Target, coenzyme PQQ synthesis protein D from Desulfovibrionaceae: MKLFKKKTKIAAPADRHAALAFVPVIPEGIRQSHETGGCVRLHYAAAPGRLAALVRGAAPVPRTLELDELGTAVWMLIDGRRPVSGIAQALAQRYKLHQSEAELSVSAFLRQLGRRGLIVLREP

Starting binder, a nanobody numbered sequentially along its chain: QVQLQESGGGLVQAGGSLRLSCAASGSISDADFITWYRQAPGKQREWVATMTREGVVSYASSVEGRFTLSRDNAKNTVYLQMNSLKPEDTAVYYCNLRIKGQDYWGQGTQVTVSS

Computed backbone of the complex, before any changes:
């Protein structure tokens, strides 16, 4: 899974600023390992598919997700204290990106993780 | 081209400590990831710990709380402090740097923990 680079644009400030203040948190039950070269591999459980759910006692399905170097950098900055804006600031500085570009890219990546149940956003 | 040399391994009794070093011939501050792996005879290589360029560290559950990964950028040296050693920690320990998509490996250093 790769960090998406999005075109910078003017956003409705209150909605974007409110979301940037949220703090991503990694739920329990997510294990990580690092592949050769240091990129993160995540191990987690997903809800069973519809056919598997018909089986009595069906368990969540084990899944893996491999992150690229940028995704790994974002993931490793998720500490349950740092807001989305702080993660974006660190990446903007490291990769010499405009802050708004980093904010859009990090927000899009975190949304993808949220859809998989790999993070929860907590209000400050 | 970056060359790495591990040192600090040896024989130690269970409960003891060792500090491994990984000296780099070039700057380690450019590394995107700094990683230690270990391999016991007849087993697959096992991930131990990784540090990002930002200095954030992740540990395998088998070593968390006992091992500490650190670096000294001025000396271009990476360290693995290993405390409360167990016989199951016996392995050859390798350091790896990922720099601009390229992996650089040391030769490994043997750690043997006797019961």
């Amino acid at each position: 899974m790769k960090l998406f680079k999005k075109k910078t644009k003017i956003a409705a400030p209150a909605d974007r600023h409110a979301a940037l203040a949220f703090v991503p948190v990694i739920p329990e039950g997510i294990r990580q390992s690092h592949e050769t070269g240091g990129c993160v591999r995540l191990h987690y459980a997903a809800a069973p598919g519809r056919l598997a759910a018909l089986v009595r006692g069906a368990a969540p399905v084990p899944r893996t997700l491999e992150l690229d170097e940028l995704g790994t950098a974002v993931w490793m900055l998720i500490d349950g204290r740092r807001p989305v804006s702080g993660i974006a600031q660190a990446l903007a500085q490291r990769y010499k990106l405009h802050q708004s570009e980093a904010e859009l890219s990090v927000s899009a990546f975190l949304r993808q993780l949220g859809r998989r149940g790999l993070i929860v956003l907590r209000e400050p | 081209q970056v060359q790495l040399q591990e040192s600090g391994g040896g024989l130690v009794q269970a409960g003891g400590s060792l500090r491994l070093s990984c000296a780099a011939s070039g700057s380690i501050s450019d590394a995107d990831f700094i990683t230690w792996y270990r391999q016991a005879p007849g087993k697959q290589r096992e991930w131990v710990a990784t540090m990002t360029r930002e200095g954030v560290v992740s540990y395998a559950s088998s070593v968390e709380g006992r091992f500490t990964l650190s670096r000294d950028n001025a000396k271009n040296t990476v360290y693995l402090q290993m405390n409360s050693l167990k016989p199951e920690d016996t392995a050859v320990y390798y350091c790896n740097l990922r720099i601009k998509g390229q992996d650089y490996w040391g030769q490994g250093t043997q750690v043997t923990v006797s019961s």

The site combined a target strand and loop, Q32 to G38, with a helical surface bearing E69, T72, M76, L77 and R94. The binder's framework lay along the strand and loop, its CDR2 covered M76 and L77, and its D32 and E54 formed salt bridges with target R94. All structures and binding effects described here were computed, not measured.

## Mutant 1: D103N

For D103N, predicted binding was lower. Both side chains, in the binder's CDR3, only grazed target T36 and G37. The edit removed a negative charge, but the contacts did not explain the loss.

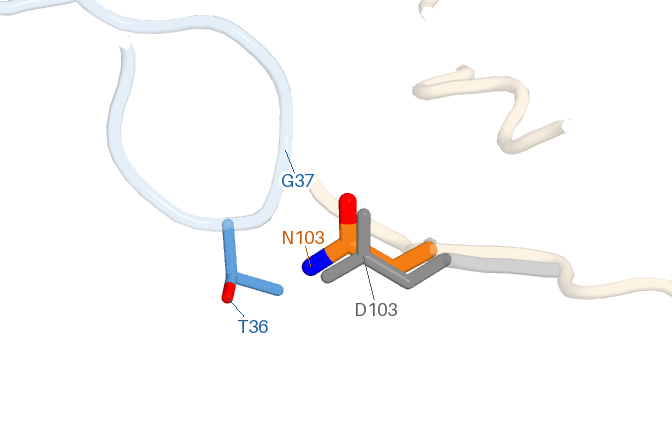
D103N beside target T36 and G37, with the old side chain gray, the new one orange and target residues blue. Throughout, dashed lines are the polar contacts of just the one model drawn; the text counts only contacts that most of the models share.

## Mutant 2: R98H

Edited by R98H, the binder was expected to bind less strongly. In CDR3, R98 had formed a salt bridge with target E69. The shorter, mostly neutral histidine gave this up and hydrogen-bonded to the target's G37 backbone, as did binder D103. These gains apparently did not offset the lost bridge and the contacts shed by binder F33, Y37 and S58.

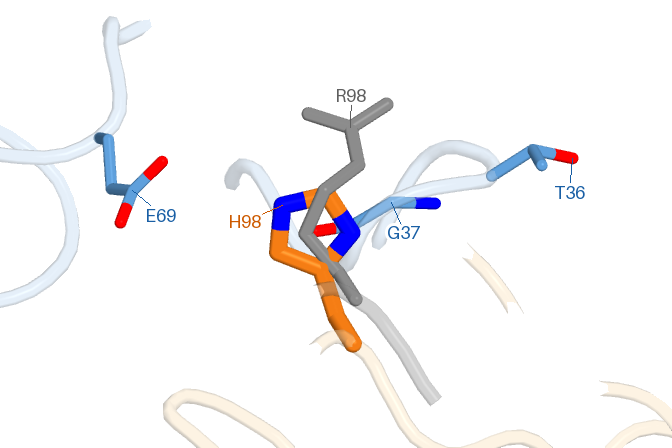
R98H with target T36, G37 and E69.

## Mutant 3: V57I

Between the running best and the V57I variant, the model found little to choose. Either CDR2 side chain merely brushed target M76, so the extra carbon probably had little to grip. The edit was not kept.

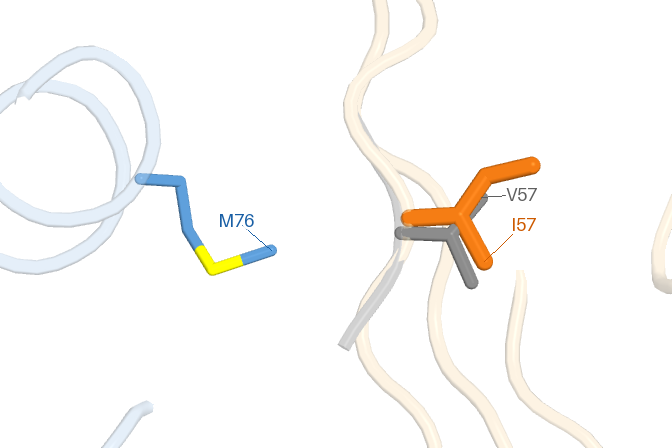
V57I with target M76.

## Mutant 4: G101Y

With G101Y, the binder was predicted to bind worse. G101 in CDR3 had made only glancing contact with target E69, and the mutant could not be placed reliably. The loop may have needed glycine's flexibility or small size.

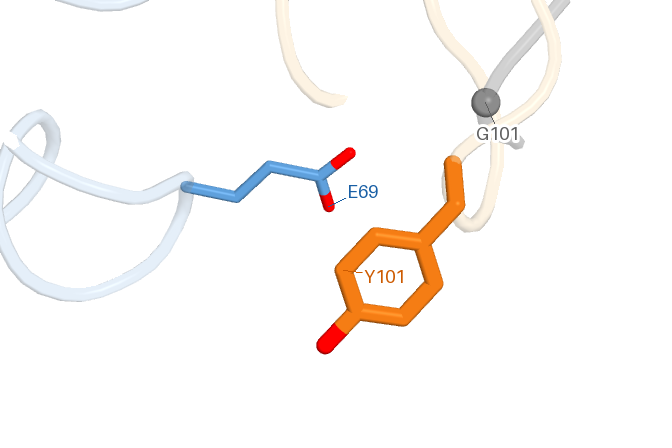
G101Y with target E69.

## Mutant 5: F33P+R98E

When F33P+R98E was tried, modelled binding dropped sharply, and no dependable complex emerged. F33 in CDR1 had rested against target G37, G38, E69 and T72, while R98 had paired with E69. The edits removed an aromatic ring and reversed a charge together, so the blame could not be divided.

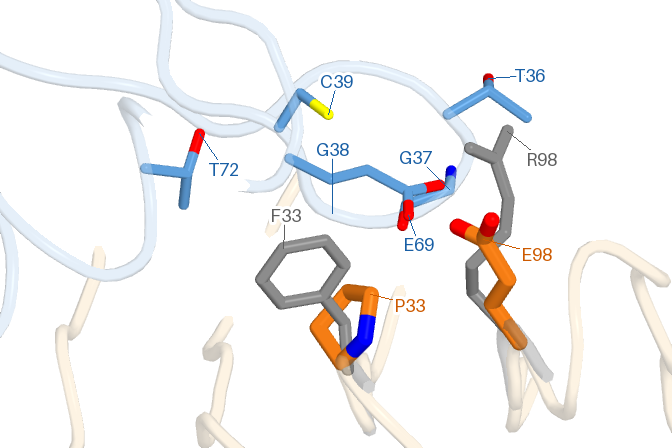
F33P+R98E laid onto the earlier design's pose, with target G37, G38, E69 and T72.

## Mutant 6: G101E

The G101E variant showed reduced predicted binding, and its placement was uncertain. A carboxylate near target E69 could have been repelled. Since uncharged tyrosine had also fared worse, however, the loss of glycine was the simpler explanation.

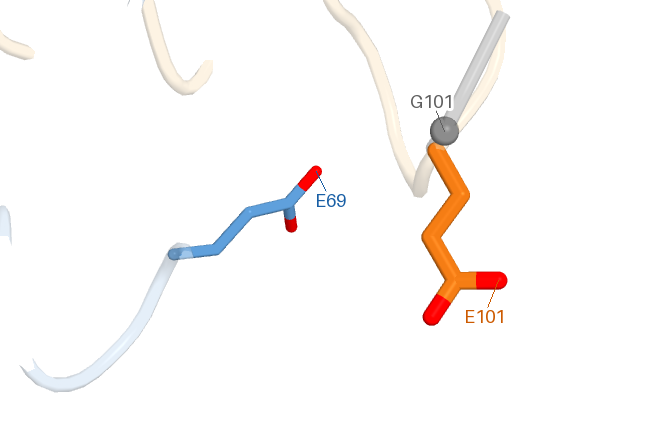
G101E with target E69.

## Mutant 7: F33N

For F33N, computed binding was far lower, with no trustworthy pose. A small polar amide probably could not replace the broad ring that had spanned the target's G37–G38 segment and helical E69 and T72.

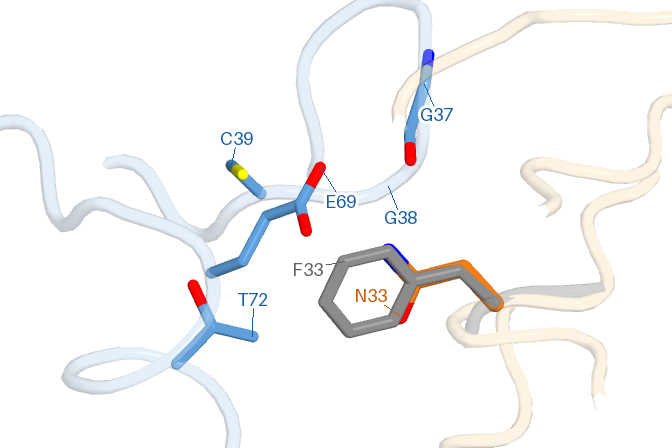
F33N laid onto the earlier design's pose, with target G37, G38, E69 and T72.

## Mutant 8: T52S

Edited by T52S, the binder was expected to bind more strongly. This CDR2 position touched target M76 before and after, while binder S58 lost its contact with that methionine. Dropping a methyl group may have eased a tight fit, though no new contact accounted for the gain. The mutant became the running best.

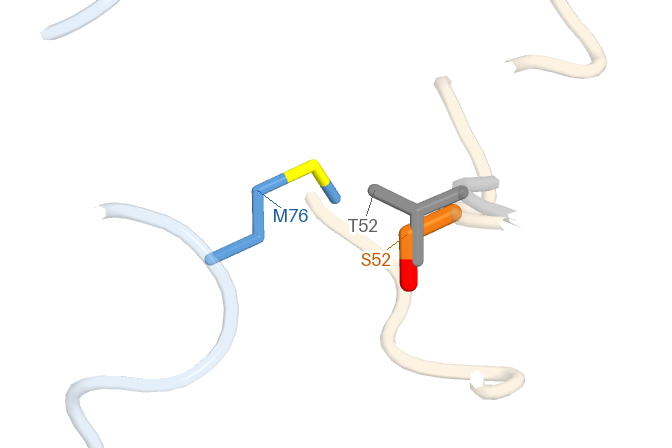
T52S with target M76.

## Mutant 9: R98E

Of the running best and the R98E variant, the predicted better binder was the running best, by a wide margin. Arginine had lain against target G37 and formed a salt bridge with E69; the mutant had no reliable pose. Facing one carboxylate with another plausibly turned attraction into repulsion.

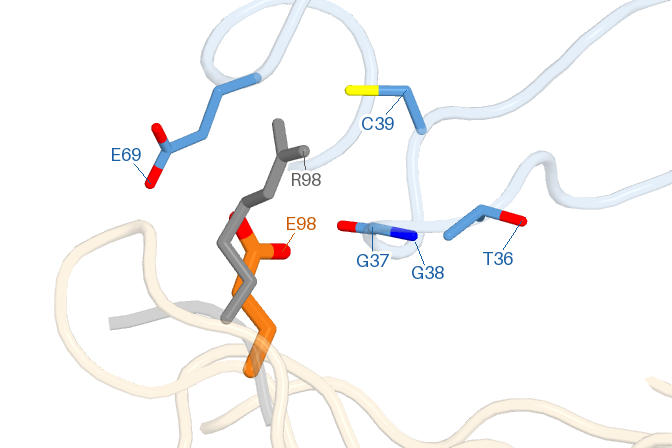
R98E with target G37 and E69.

## Mutant 10: S58Q+R98H

With S58Q+R98H, the binder was predicted to bind better. In CDR2, S58 had hydrogen-bonded to target Q32 and touched H34. The longer glutamine bonded to both and reached M76. H98 stayed against target G37 and replaced the E69 salt bridge with a hydrogen bond. A bond to the G37 backbone passed from binder Y37 to D103.

R98H alone had hurt an earlier design, which made glutamine a tempting explanation, but S58Q was never tested alone and the background had changed. Both edits were carried forward.

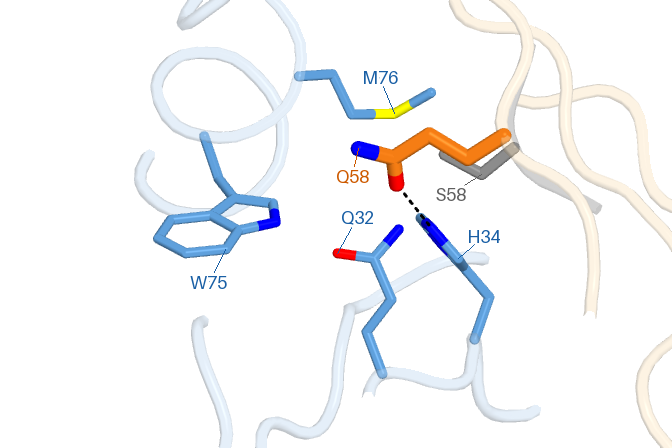
The S58Q edit with target Q32, H34, W75 and M76.

## Mutant 11: T50W

When T50W was tried, modelled binding fell steeply, and the complex became uncertain. T50 in CDR2 had sat against target H34, probably in a space too small for an indole ring.

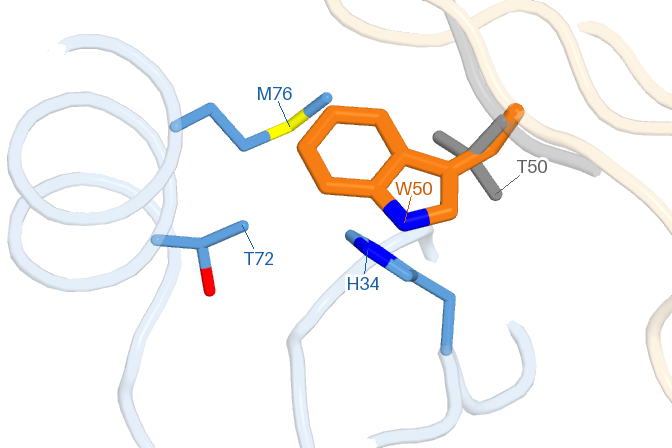
T50W laid onto the earlier design's pose, with target H34, T72 and M76.

## Mutant 12: V56W

The V56W variant showed weaker predicted binding. Valine, in CDR2, had leaned on target M76. Tryptophan reached L77 and A90 instead, and binder E54 lost its contact with L77. The rigid ring seemed to overshoot the methionine and displace a neighbor.

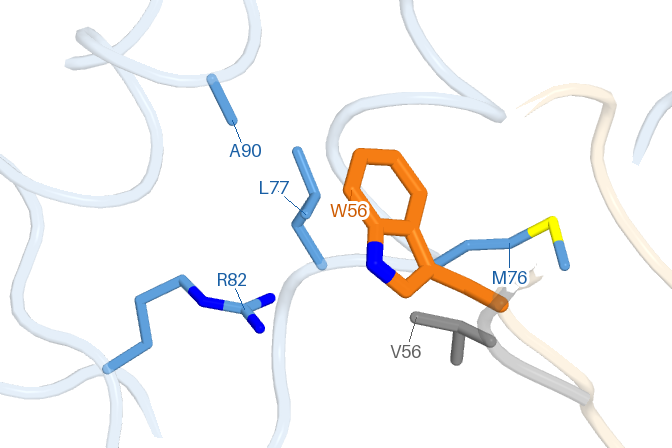
V56W with target M76, L77, R82 and A90.

## Mutant 13: V56I

For V56I, computed binding was about level. Isoleucine kept target M76 and added L77, but binder E54 again lost L77, so gain and loss may have cancelled. The running best retained valine.

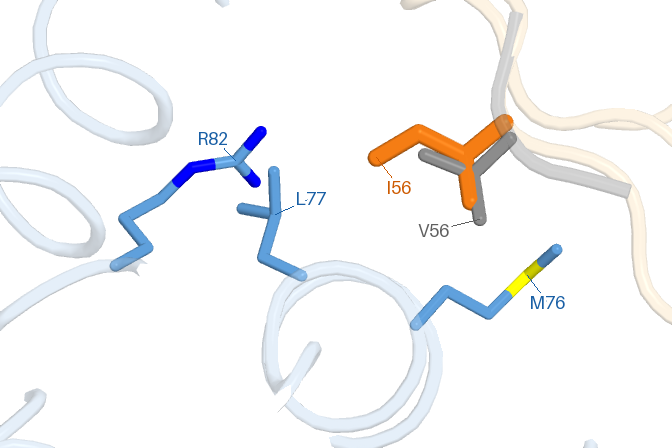
V56I with target M76, L77 and R82.

## Mutant 14: F33W

Edited by F33W, the binder was expected to bind far less strongly. In the running best, F33 touched target G38, E69, T72 and M76; tryptophan kept all but M76. Binder R53 and E54 stopped nestling against target R94, and D103 lost its bond to the G37 backbone. Although binder Q58 gained contact with target Q32, the larger ring apparently unsettled the wider interface.

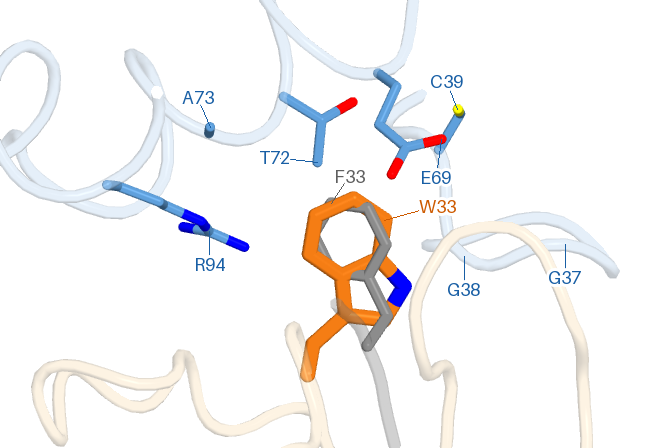
F33W with target G38, E69, T72 and R94.

## Mutant 15: M51P

Of the running best and the M51P variant, the model strongly preferred the running best and could not place the variant with confidence. M51 had scarcely met target M76. Proline, which restricts the backbone and lacks an amide hydrogen, may have distorted CDR2 and misplaced the contacting residues on either side.

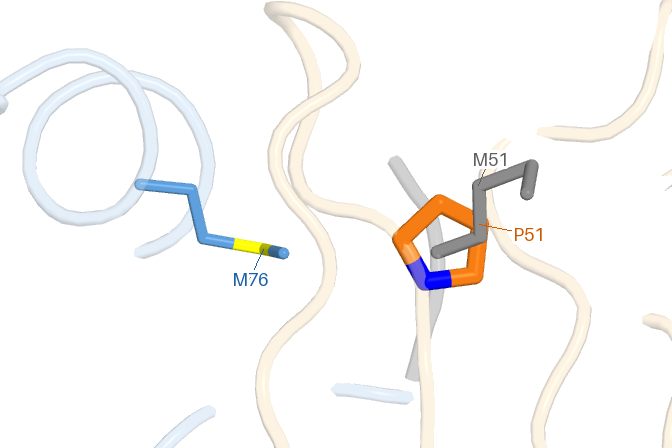
M51P laid onto the earlier design's pose, with target M76.

## Mutant 16: V56M

With V56M, the binder was predicted to bind better. Methionine kept valine's contact with target M76 and added L77. Unlike tryptophan or isoleucine, it also left binder E54 against L77, suggesting that a flexible, unbranched chain could cover this hydrophobic patch without crowding. The mutant became the running best.

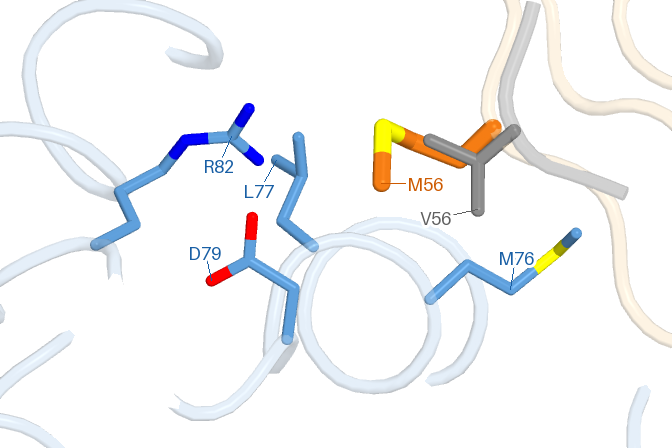
V56M with target M76, L77, D79 and R82.

## Mutant 17: S52Q

When S52Q was tried, modelled binding dropped heavily. Glutamine still touched target M76 and added a hydrogen bond to R94, while binder H98 gained one to the G37 backbone. However, the framework's Y37 lost bonds to the target backbone at H34 and T36, and its W47 lost target Q32. The longer side chain may have levered the binder off the strand, consistent with serine's advantage over threonine.

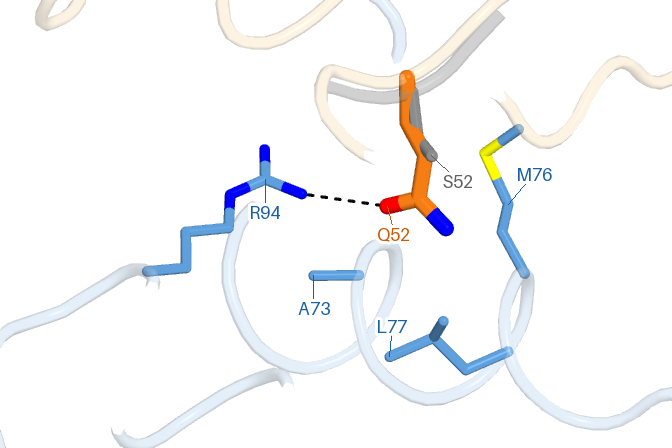
S52Q with target A73, M76, L77 and R94.

## Mutant 18: F33Y

The F33Y variant showed reduced predicted binding. Tyrosine kept target G38 and T72 but lost E69 and M76. Binder M56, H98 and W105 picked up contacts, yet Y37 and Q58 lost hydrogen bonds to the target strand, and T50 left target M76. Even one added hydroxyl seemed enough to shift the fit.

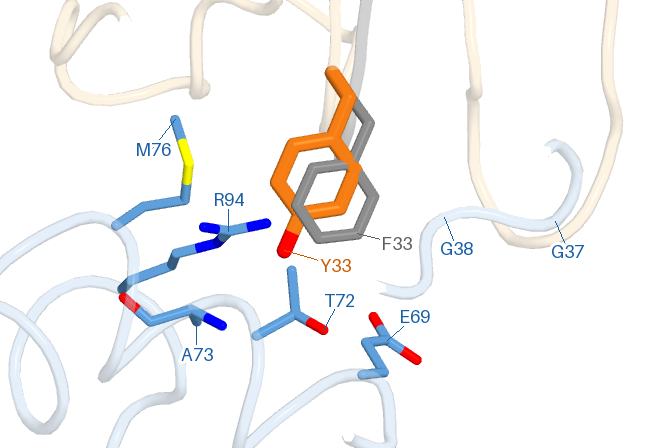
F33Y with target G38, E69, T72 and M76.

## The final design

The overall best was mutant 16, carrying T52S+V56M+S58Q+R98H. It was predicted to bind far better than the starting nanobody, through a confidently modelled interface.

Final sequence: QVQLQESGGGLVQAGGSLRLSCAASGSISDADFITWYRQAPGKQREWVATMSREGMVQYASSVEGRFTLSRDNAKNTVYLQMNSLKPEDTAVYYCNLHIKGQDYWGQGTQVTVSS

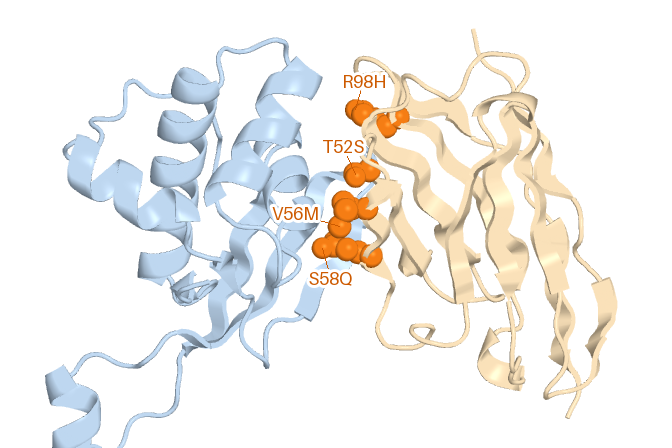
The whole final complex, with the target pale blue, the binder pale orange and side chains that differ from the start as orange spheres.

The predictions favored a binder that surrounded target M76 while staying seated on the neighboring strand. That meant phenylalanine at binder position 33, threonine rather than a bulky ring at 50, a small serine at 52 and a flexible methionine at 56 reaching target L77. Binder Q58 and H98, favored as a pair, supplied hydrogen bonds to target Q32, H34 and E69. Binder Y37 and W47 held the strand, and D32 and E54 paired with target R94, though these four were never varied.

The predictions argued against an acid at binder position 98, proline at 51, tryptophan at 50 or 56, a long side chain at 52, and every tested replacement of F33, G101 or D103. New contacts generally brought no predicted benefit when they came at the expense of existing ones.